Designing a minibinder for a Bacillota ferredoxin

The target is a (2Fe-2S) ferredoxin domain-containing protein from Bacillota, and the binder has 88 residues.

Target sequence: MLVIKVCVGSSCHLRGAYGVINKIKDLLAKKELEGKVKLEACFCQNNCHEAVNITVGDEVVSGVTPDNVVQRLAVYLQEIE

Starting binder: GPEHFSKKAMKYIAKFMAATAKEVEKELKKSKDGTLSKEELIAILEKIRKEHEKDFEKSAELREFYKIIMIIVEIGMSAKDFLMFNLN

Predicted complex (target, then binder):
Amino acid sequence: MLVIKVCVGSSCHLRGAYGVINKIKDLLAKKELEGKVKLEACFCQNNCHEAVNITVGDEVVSGVTPDNVVQRLAVYLQEIE
Amino acid sequence: GPEHFSKKAMKYIAKFMAATAKEVEKELKKSKDGTLSKEELIAILEKIRKEHEKDFEKSAELREFYKIIMIIVEIGMSAKDFLMFNLN
Repeated sequence: MLVIKVCVGSSCHLRGAYGVINKIKDLLAKKELEGKVKLEACFCQNNCHEAVNITVGDEVVSGVTPDNVVQRLAVYLQEIE
Repeated sequence: GPEHFSKKAMKYIAKFMAATAKEVEKELKKSKDGTLSKEELIAILEKIRKEHEKDFEKSAELREFYKIIMIIVEIGMSAKDFLMFNLN
């Protein structure tokens, strides 16, 4: 079971986090991976940045946006498809 | 910027979150194990939304914030994490 955590810390990240979460949910559904991948939120306190941090398993993936999340995740999801 | 809620919306959001936190604390005191289920937290959010319906009618950004909070709770925010959540 691969766990993807989306950082949710402050109001300045919330719109980005919402977009990232929805893109990940859509991607997992499209690839039929909901049984292999768990999507979670994690509470963290960040300064106001425009991009979202996520973790994929043990690896931190920074600078994630709704526009780049599918590409940033491709390498991780290819290994479990 | 586009990632920030407006100062006007933040007043509505702070009011909503303060009322929600108060209700979460009240329900945590009643809880046998000091936790709330996902369903209980969602029910509190829905209750407070109804009580603040006029604010929700006035602020599209408050409605947007509510959608965001609901998805975060859906994927797994505990009641204690909700109370620790800071809108700075």

The target's site has a helical part, including Ser11, Cys12, Leu14, Arg15, Tyr18 and Ile21, beside strands bearing Val8 and Leu39 to Phe43. The binder starts with its third helix across this surface and its N-terminal loop near target Arg15. All structures and outcomes here are model predictions, and experiments might show otherwise. Each round's substitutions are made in, and compared with, the best design so far.

Problem 1. Do E3K and I71D together give the binder better predicted affinity?

Solution. Yes, better affinity, and both are kept. In the third helix, Ile71 lies against target Tyr18 and Ile21, whereas Asp71 hydrogen-bonds to Tyr18 while still resting on it. In the N-terminal loop, Glu3 and Lys3 both only graze the target, though lysine comes near its oppositely charged Glu50. Either substitution could account for the gain.

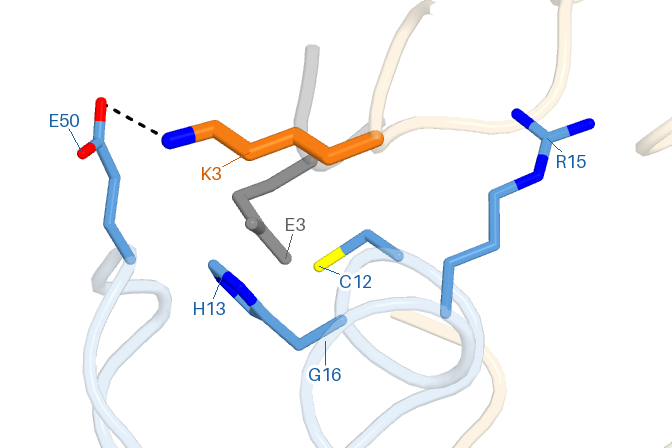
E3K near target Cys12, Arg15 and Glu50, with the old side chain gray, the new one orange and target residues blue. Dashes in these pictures mark polar contacts in a single prediction; only those that persist from model to model count as bonds in the text.

Problem 2. What is the expected binding outcome of M77L?

Solution. Probably unchanged binding, so Met77 stays. In the loop after the third helix, methionine brushes target Val8 and Ala41 to Phe43. Leucine settles against Phe43, but this exchange of hydrophobic side chains brings no clear benefit.

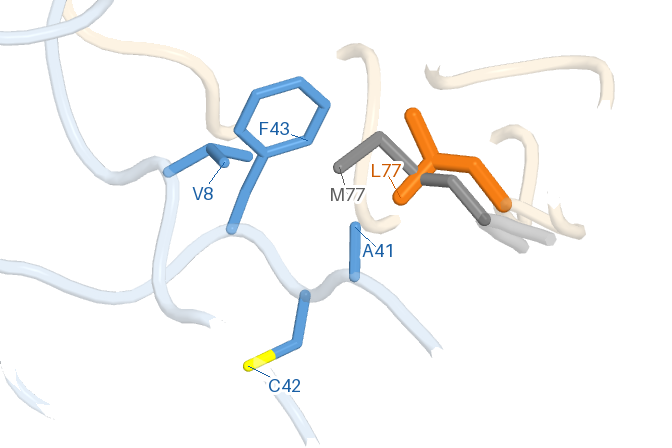
M77L beside target Val8, Ala41, Cys42 and Phe43.

Problem 3. Evaluate I72K: is the modelled binder better, worse or equivalent?

Solution. A far worse binder, and the substitution is dropped. Ile72, in the third helix, contacts target Val8. With lysine, the binder cannot be placed reliably, so its contacts are unknown. Burying a charge in this hydrophobic patch is a likely cause.

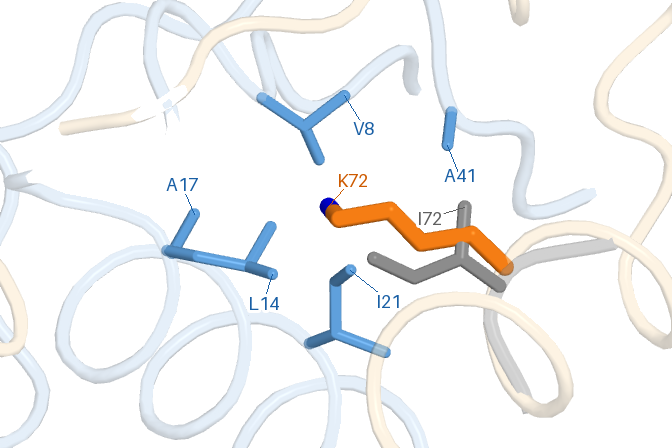
I72K laid onto the earlier design's pose, near target Val8, Leu14 and Ile21.

Problem 4. Is D81S a predicted upgrade?

Solution. No, more of a sidegrade, and Asp81 stays. In the fourth helix, aspartate rests against target Phe43, while serine hydrogen-bonds to that residue's backbone. Binder Phe85 loses contact with target Val8, Ser10 and Leu14 as other contacts form, so gains and losses may cancel.

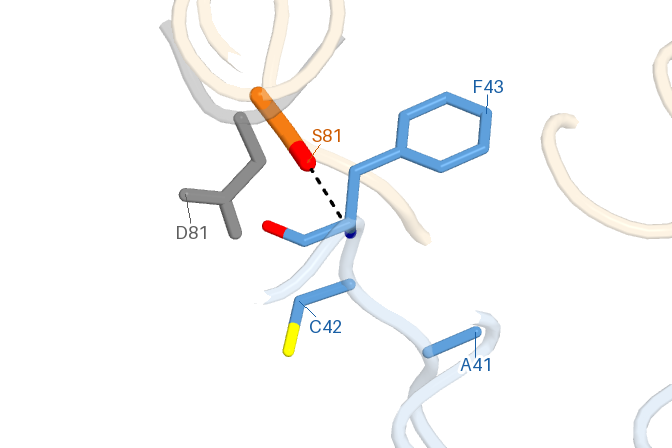
D81S beside target Ala41, Cys42 and Phe43.

Problem 5. Up, down or flat: predicted binding after I72Y?

Solution. Down, so Ile72 remains. Tyrosine keeps the contact with target Val8, adds Leu14, Tyr18 and Ile21, and hydrogen-bonds to the backbone of Leu14 and Tyr18. Yet more contacts need not mean a better fit. Like lysine, tyrosine may be too long and polar for this spot.

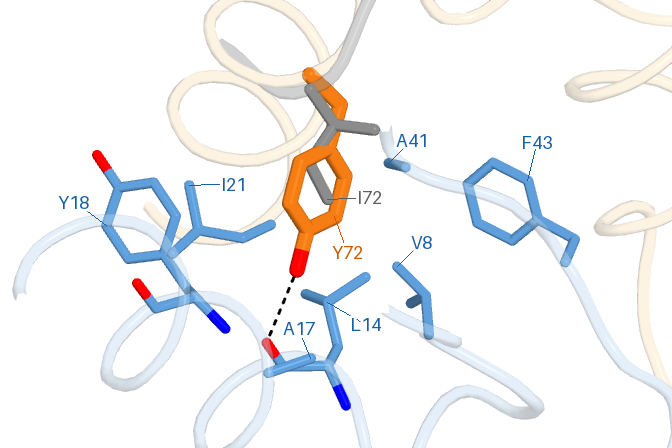
I72Y among target Val8, Leu14, Tyr18 and Ile21.

Problem 6. Does N86S give the binder better computed affinity?

Solution. Yes, better affinity, and it is carried forward. Asn86, in the fourth helix, shares a backbone-to-backbone hydrogen bond with target Ser11, while Ser86 has no lasting contact. The benefit may be indirect: binder Ile72 shifts from target Val8 to Ile21, and binder Met77 settles onto target Phe43.

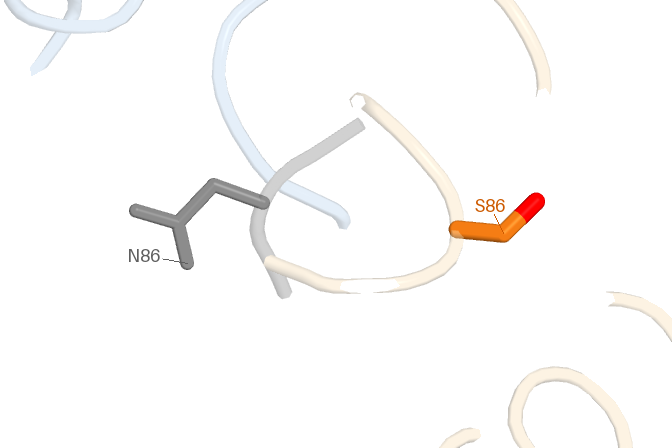
N86S, with the old binder laid onto the new pose and no target residue close enough to draw.

Problem 7. What is the expected binding outcome of F5W with D81I?

Solution. Probably diminished binding, and neither is kept. In the N-terminal loop, Trp5 retains phenylalanine's contact with target Arg15 and adds a hydrogen bond to the backbone of target Ser11. Asp81 by now touches target Cys42 and Phe43 and hydrogen-bonds to the Phe43 backbone, but Ile81 keeps only Cys42. That lost bond is a plausible cause, though tryptophan may share the blame.

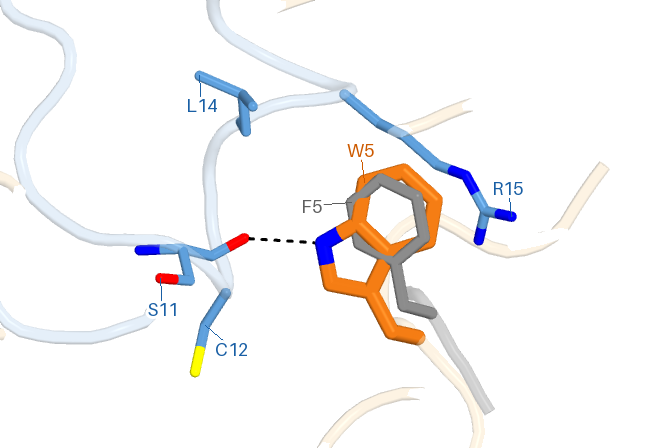
F5W beside target Ser11, Cys12, Leu14 and Arg15.

Problem 8. Evaluate M17K: is the modelled binder better, worse or equivalent?

Solution. A better binder, and it becomes the best design so far. Met17, in the first helix, only skims target Ser11, whereas lysine hydrogen-bonds to it. Binder Phe65 and Phe85 lose contact with that serine, which suggests it is better served by a polar partner.

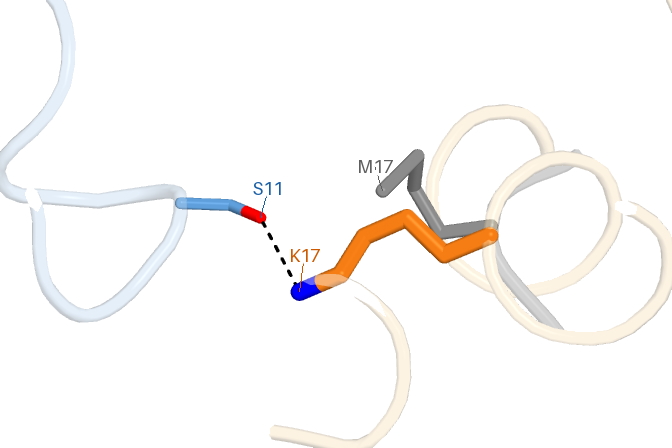
M17K beside target Ser11.

Problem 9. Is N88H a predicted upgrade?

Solution. No, about level, so Asn88 stays. Both side chains lie against target Phe43 from the binder's C-terminus. Binder His4 gains a hydrogen bond to target His13, without an evident payoff.

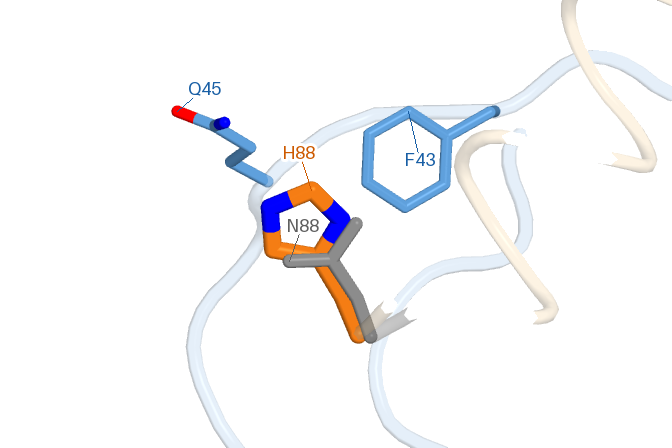
N88H near target Phe43 and Gln45.

Problem 10. Up, down or flat: predicted binding after H4F with G76V?

Solution. Sharply down, and both are discarded. In the N-terminal loop, Phe4 touches target Cys12 but lacks histidine's hydrogen bond to its backbone. Just past the third helix, Gly76 makes a backbone-to-backbone hydrogen bond with target Ala41, which Val76 trades for contact with Phe43. Binder Met77 also loses target Ala41 and Cys42. Branched valine may distort the loop, but the two effects cannot be separated.

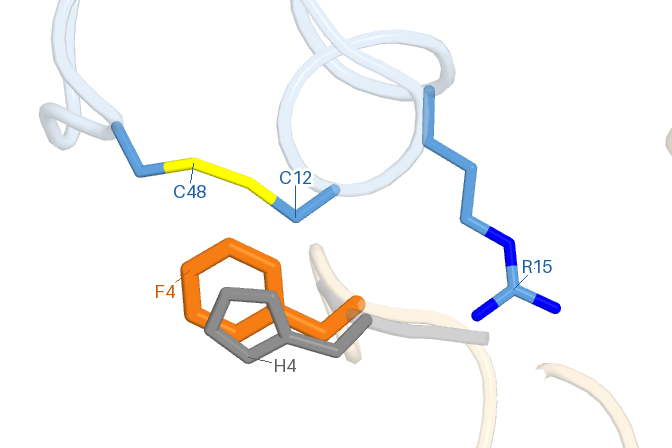
H4F near target Cys12, Arg15 and Cys48.

Problem 11. Do K3Y and M70E together give the binder better predicted affinity?

Solution. No, poorer affinity, so neither is kept. Lys3 now rests against target Glu50, while Tyr3 lies on target Arg15 and Gly16. Binder Pro2 and His4 lose hydrogen bonds to target Arg15 and Cys12, respectively. Neither Met70 nor Glu70, in the third helix, holds a target contact. This points toward a disturbed N-terminal loop without clearing M70E.

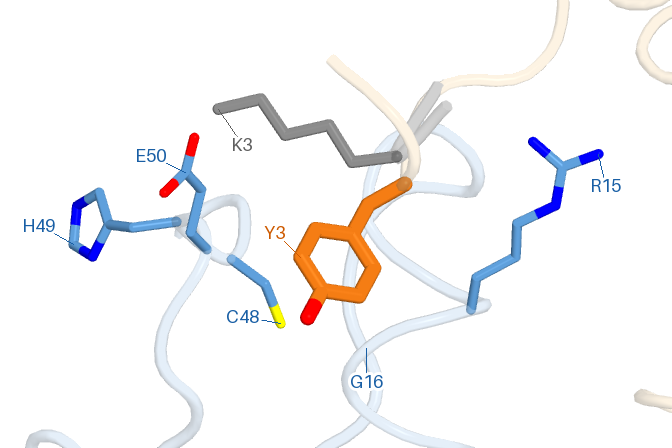
K3Y near target Arg15, Gly16 and Glu50.

Problem 12. What is the expected binding outcome of M77L, now that N86S and M17K are present?

Solution. Probably diminished binding, and Met77 stays. Methionine now spans target Ala41, Cys42 and Phe43, while leucine reaches only the first two. The same substitution was neutral when methionine merely brushed this strand, so its longer, flexible chain seems to matter once it is well seated.

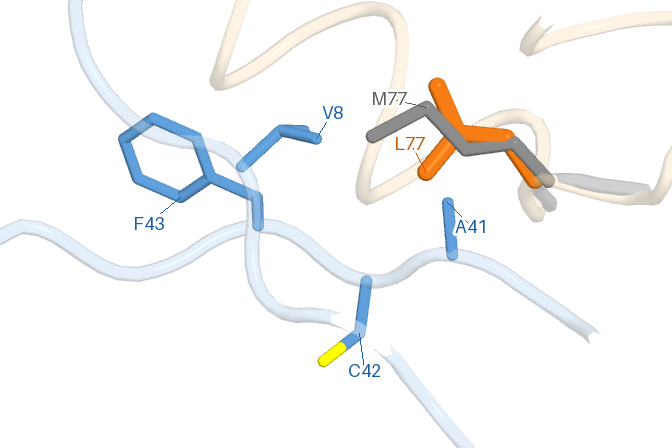
M77L beside target Val8, Ala41, Cys42 and Phe43.

Problem 13. Evaluate D81P: is the modelled binder better, worse or equivalent?

Solution. A far worse binder, so Asp81 is retained. Proline hardly reaches target Phe43, giving up the hydrogen bond to its backbone and the contact with Cys42. Binder Met77 also loses target Ala41 and Cys42. Serine, which can make that bond, was tolerated, so a polar group probably matters here. Proline may also strain the fourth helix.

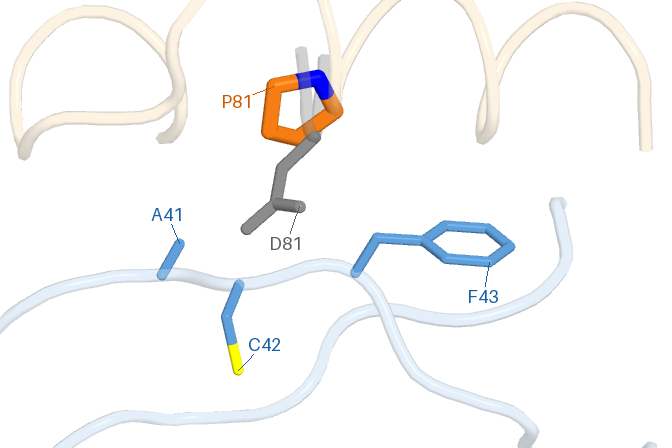
D81P beside target Ala41, Cys42 and Phe43.

Problem 14. Is I68R with I75L a predicted upgrade?

Solution. No, a large downgrade, and both third-helix substitutions are dropped. Ile68 sits against target Leu14 and Tyr18, which arginine scarcely contacts. Leu75 preserves isoleucine's contacts with target Ile21, Leu39 and Glu40. Binder Pro2 and His4 also lose their hydrogen bonds to the target. A charge on a hydrophobic patch makes Arg68 the likelier culprit, though it is not tested alone.

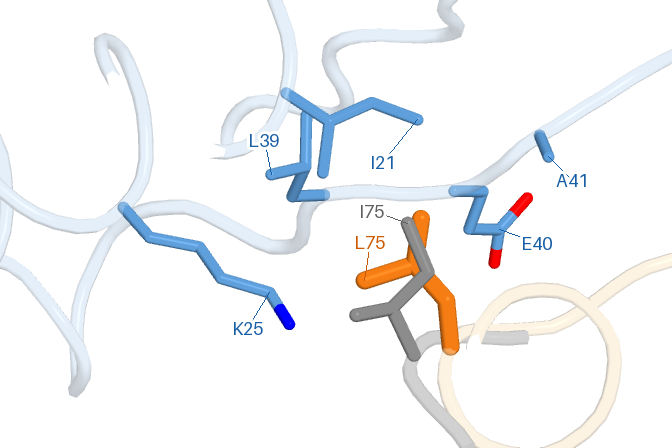
I75L near target Ile21, Leu39, Glu40 and Ala41.

Problem 15. Up, down or flat: predicted binding after K17E?

Solution. Down, so Lys17 stays. Glutamate, like the original methionine, only grazes target Ser11, and the hydrogen bond disappears. Binder Phe65 and Phe85 return to that serine without making up the loss. Polarity alone seems insufficient, and lysine's reach or donor group may be what counts.

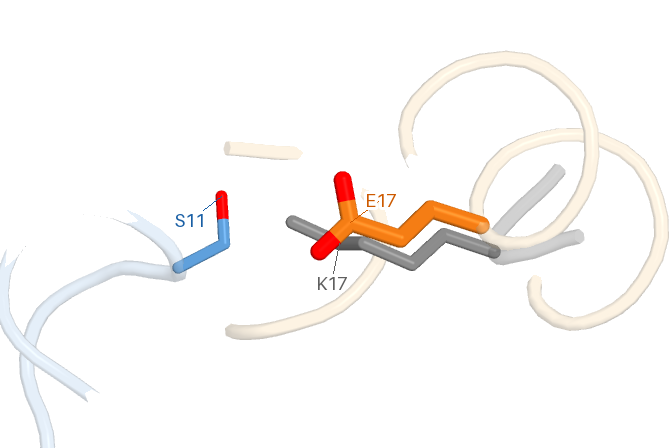
K17E beside target Ser11.

Problem 16. Does D71E give the binder better computed affinity?

Solution. No, poorer affinity, and Asp71 remains. Both acids rest on target Tyr18 and hydrogen-bond to it. With glutamate, however, binder Lys67 loses its own hydrogen bond to that tyrosine, and binder Ile72 loses target Ile21. The extra methylene may unsettle these neighbors.

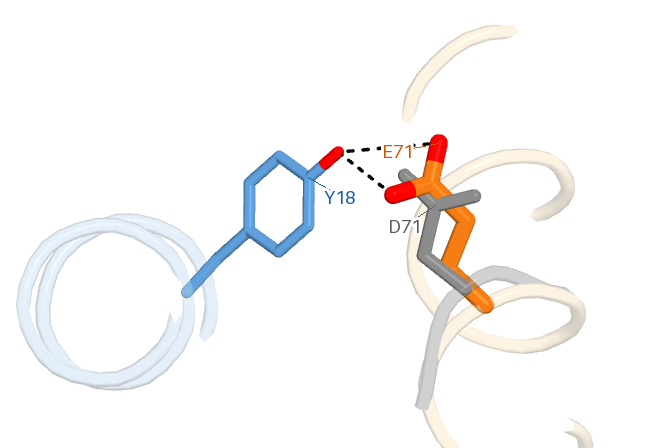
D71E beside target Tyr18.

The best design overall comes from round 8 and carries E3K, M17K, I71D and N86S. It is predicted to bind far better than the starting design, with a confidently modelled interface.

Final binder: GPKHFSKKAMKYIAKFKAATAKEVEKELKKSKDGTLSKEELIAILEKIRKEHEKDFEKSAELREFYKIIMDIVEIGMSAKDFLMFSLN

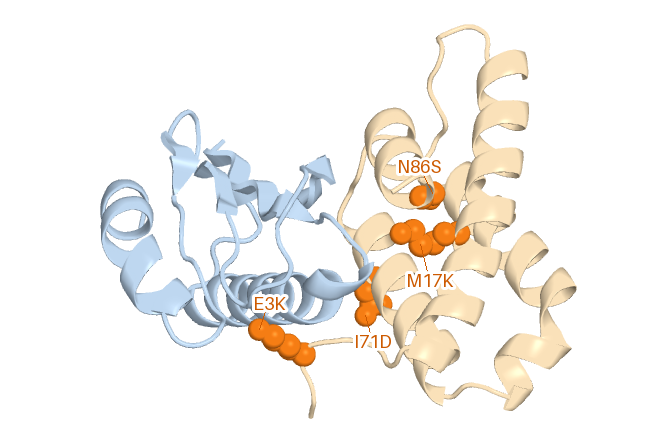
The final complex, with the target pale blue, the binder pale orange and side chains that differ from the start as orange spheres.

For this target, the predictions favor a hydrophobic center with well-placed polar partners around it. Binder Phe65, Ile68, Ile69, Ile72, Ile75 and Phe85 cover the patch around target Leu14 and Ile21. At the edges, binder Lys17 hydrogen-bonds to target Ser11, and Lys67 and the short acid Asp71 to target Tyr18. Binder Glu61 and Glu64 form salt bridges with target Arg15, while Lys3 meets target Glu50 and His4 bonds to the backbone of target Cys12. Along the target's Ala41 to Phe43 strand, the favored arrangement is binder Gly76, a flexible Met77 and a small polar residue at 81. Serine is preferred to asparagine at binder position 86, despite making no lasting contact.

The predictions argue against lysine or tyrosine at binder position 72, glutamate at 17 or 71, proline at 81, and leucine in place of a well-seated Met77. Arginine at 68 and valine at 76 are suspect too, though each appears only alongside another substitution.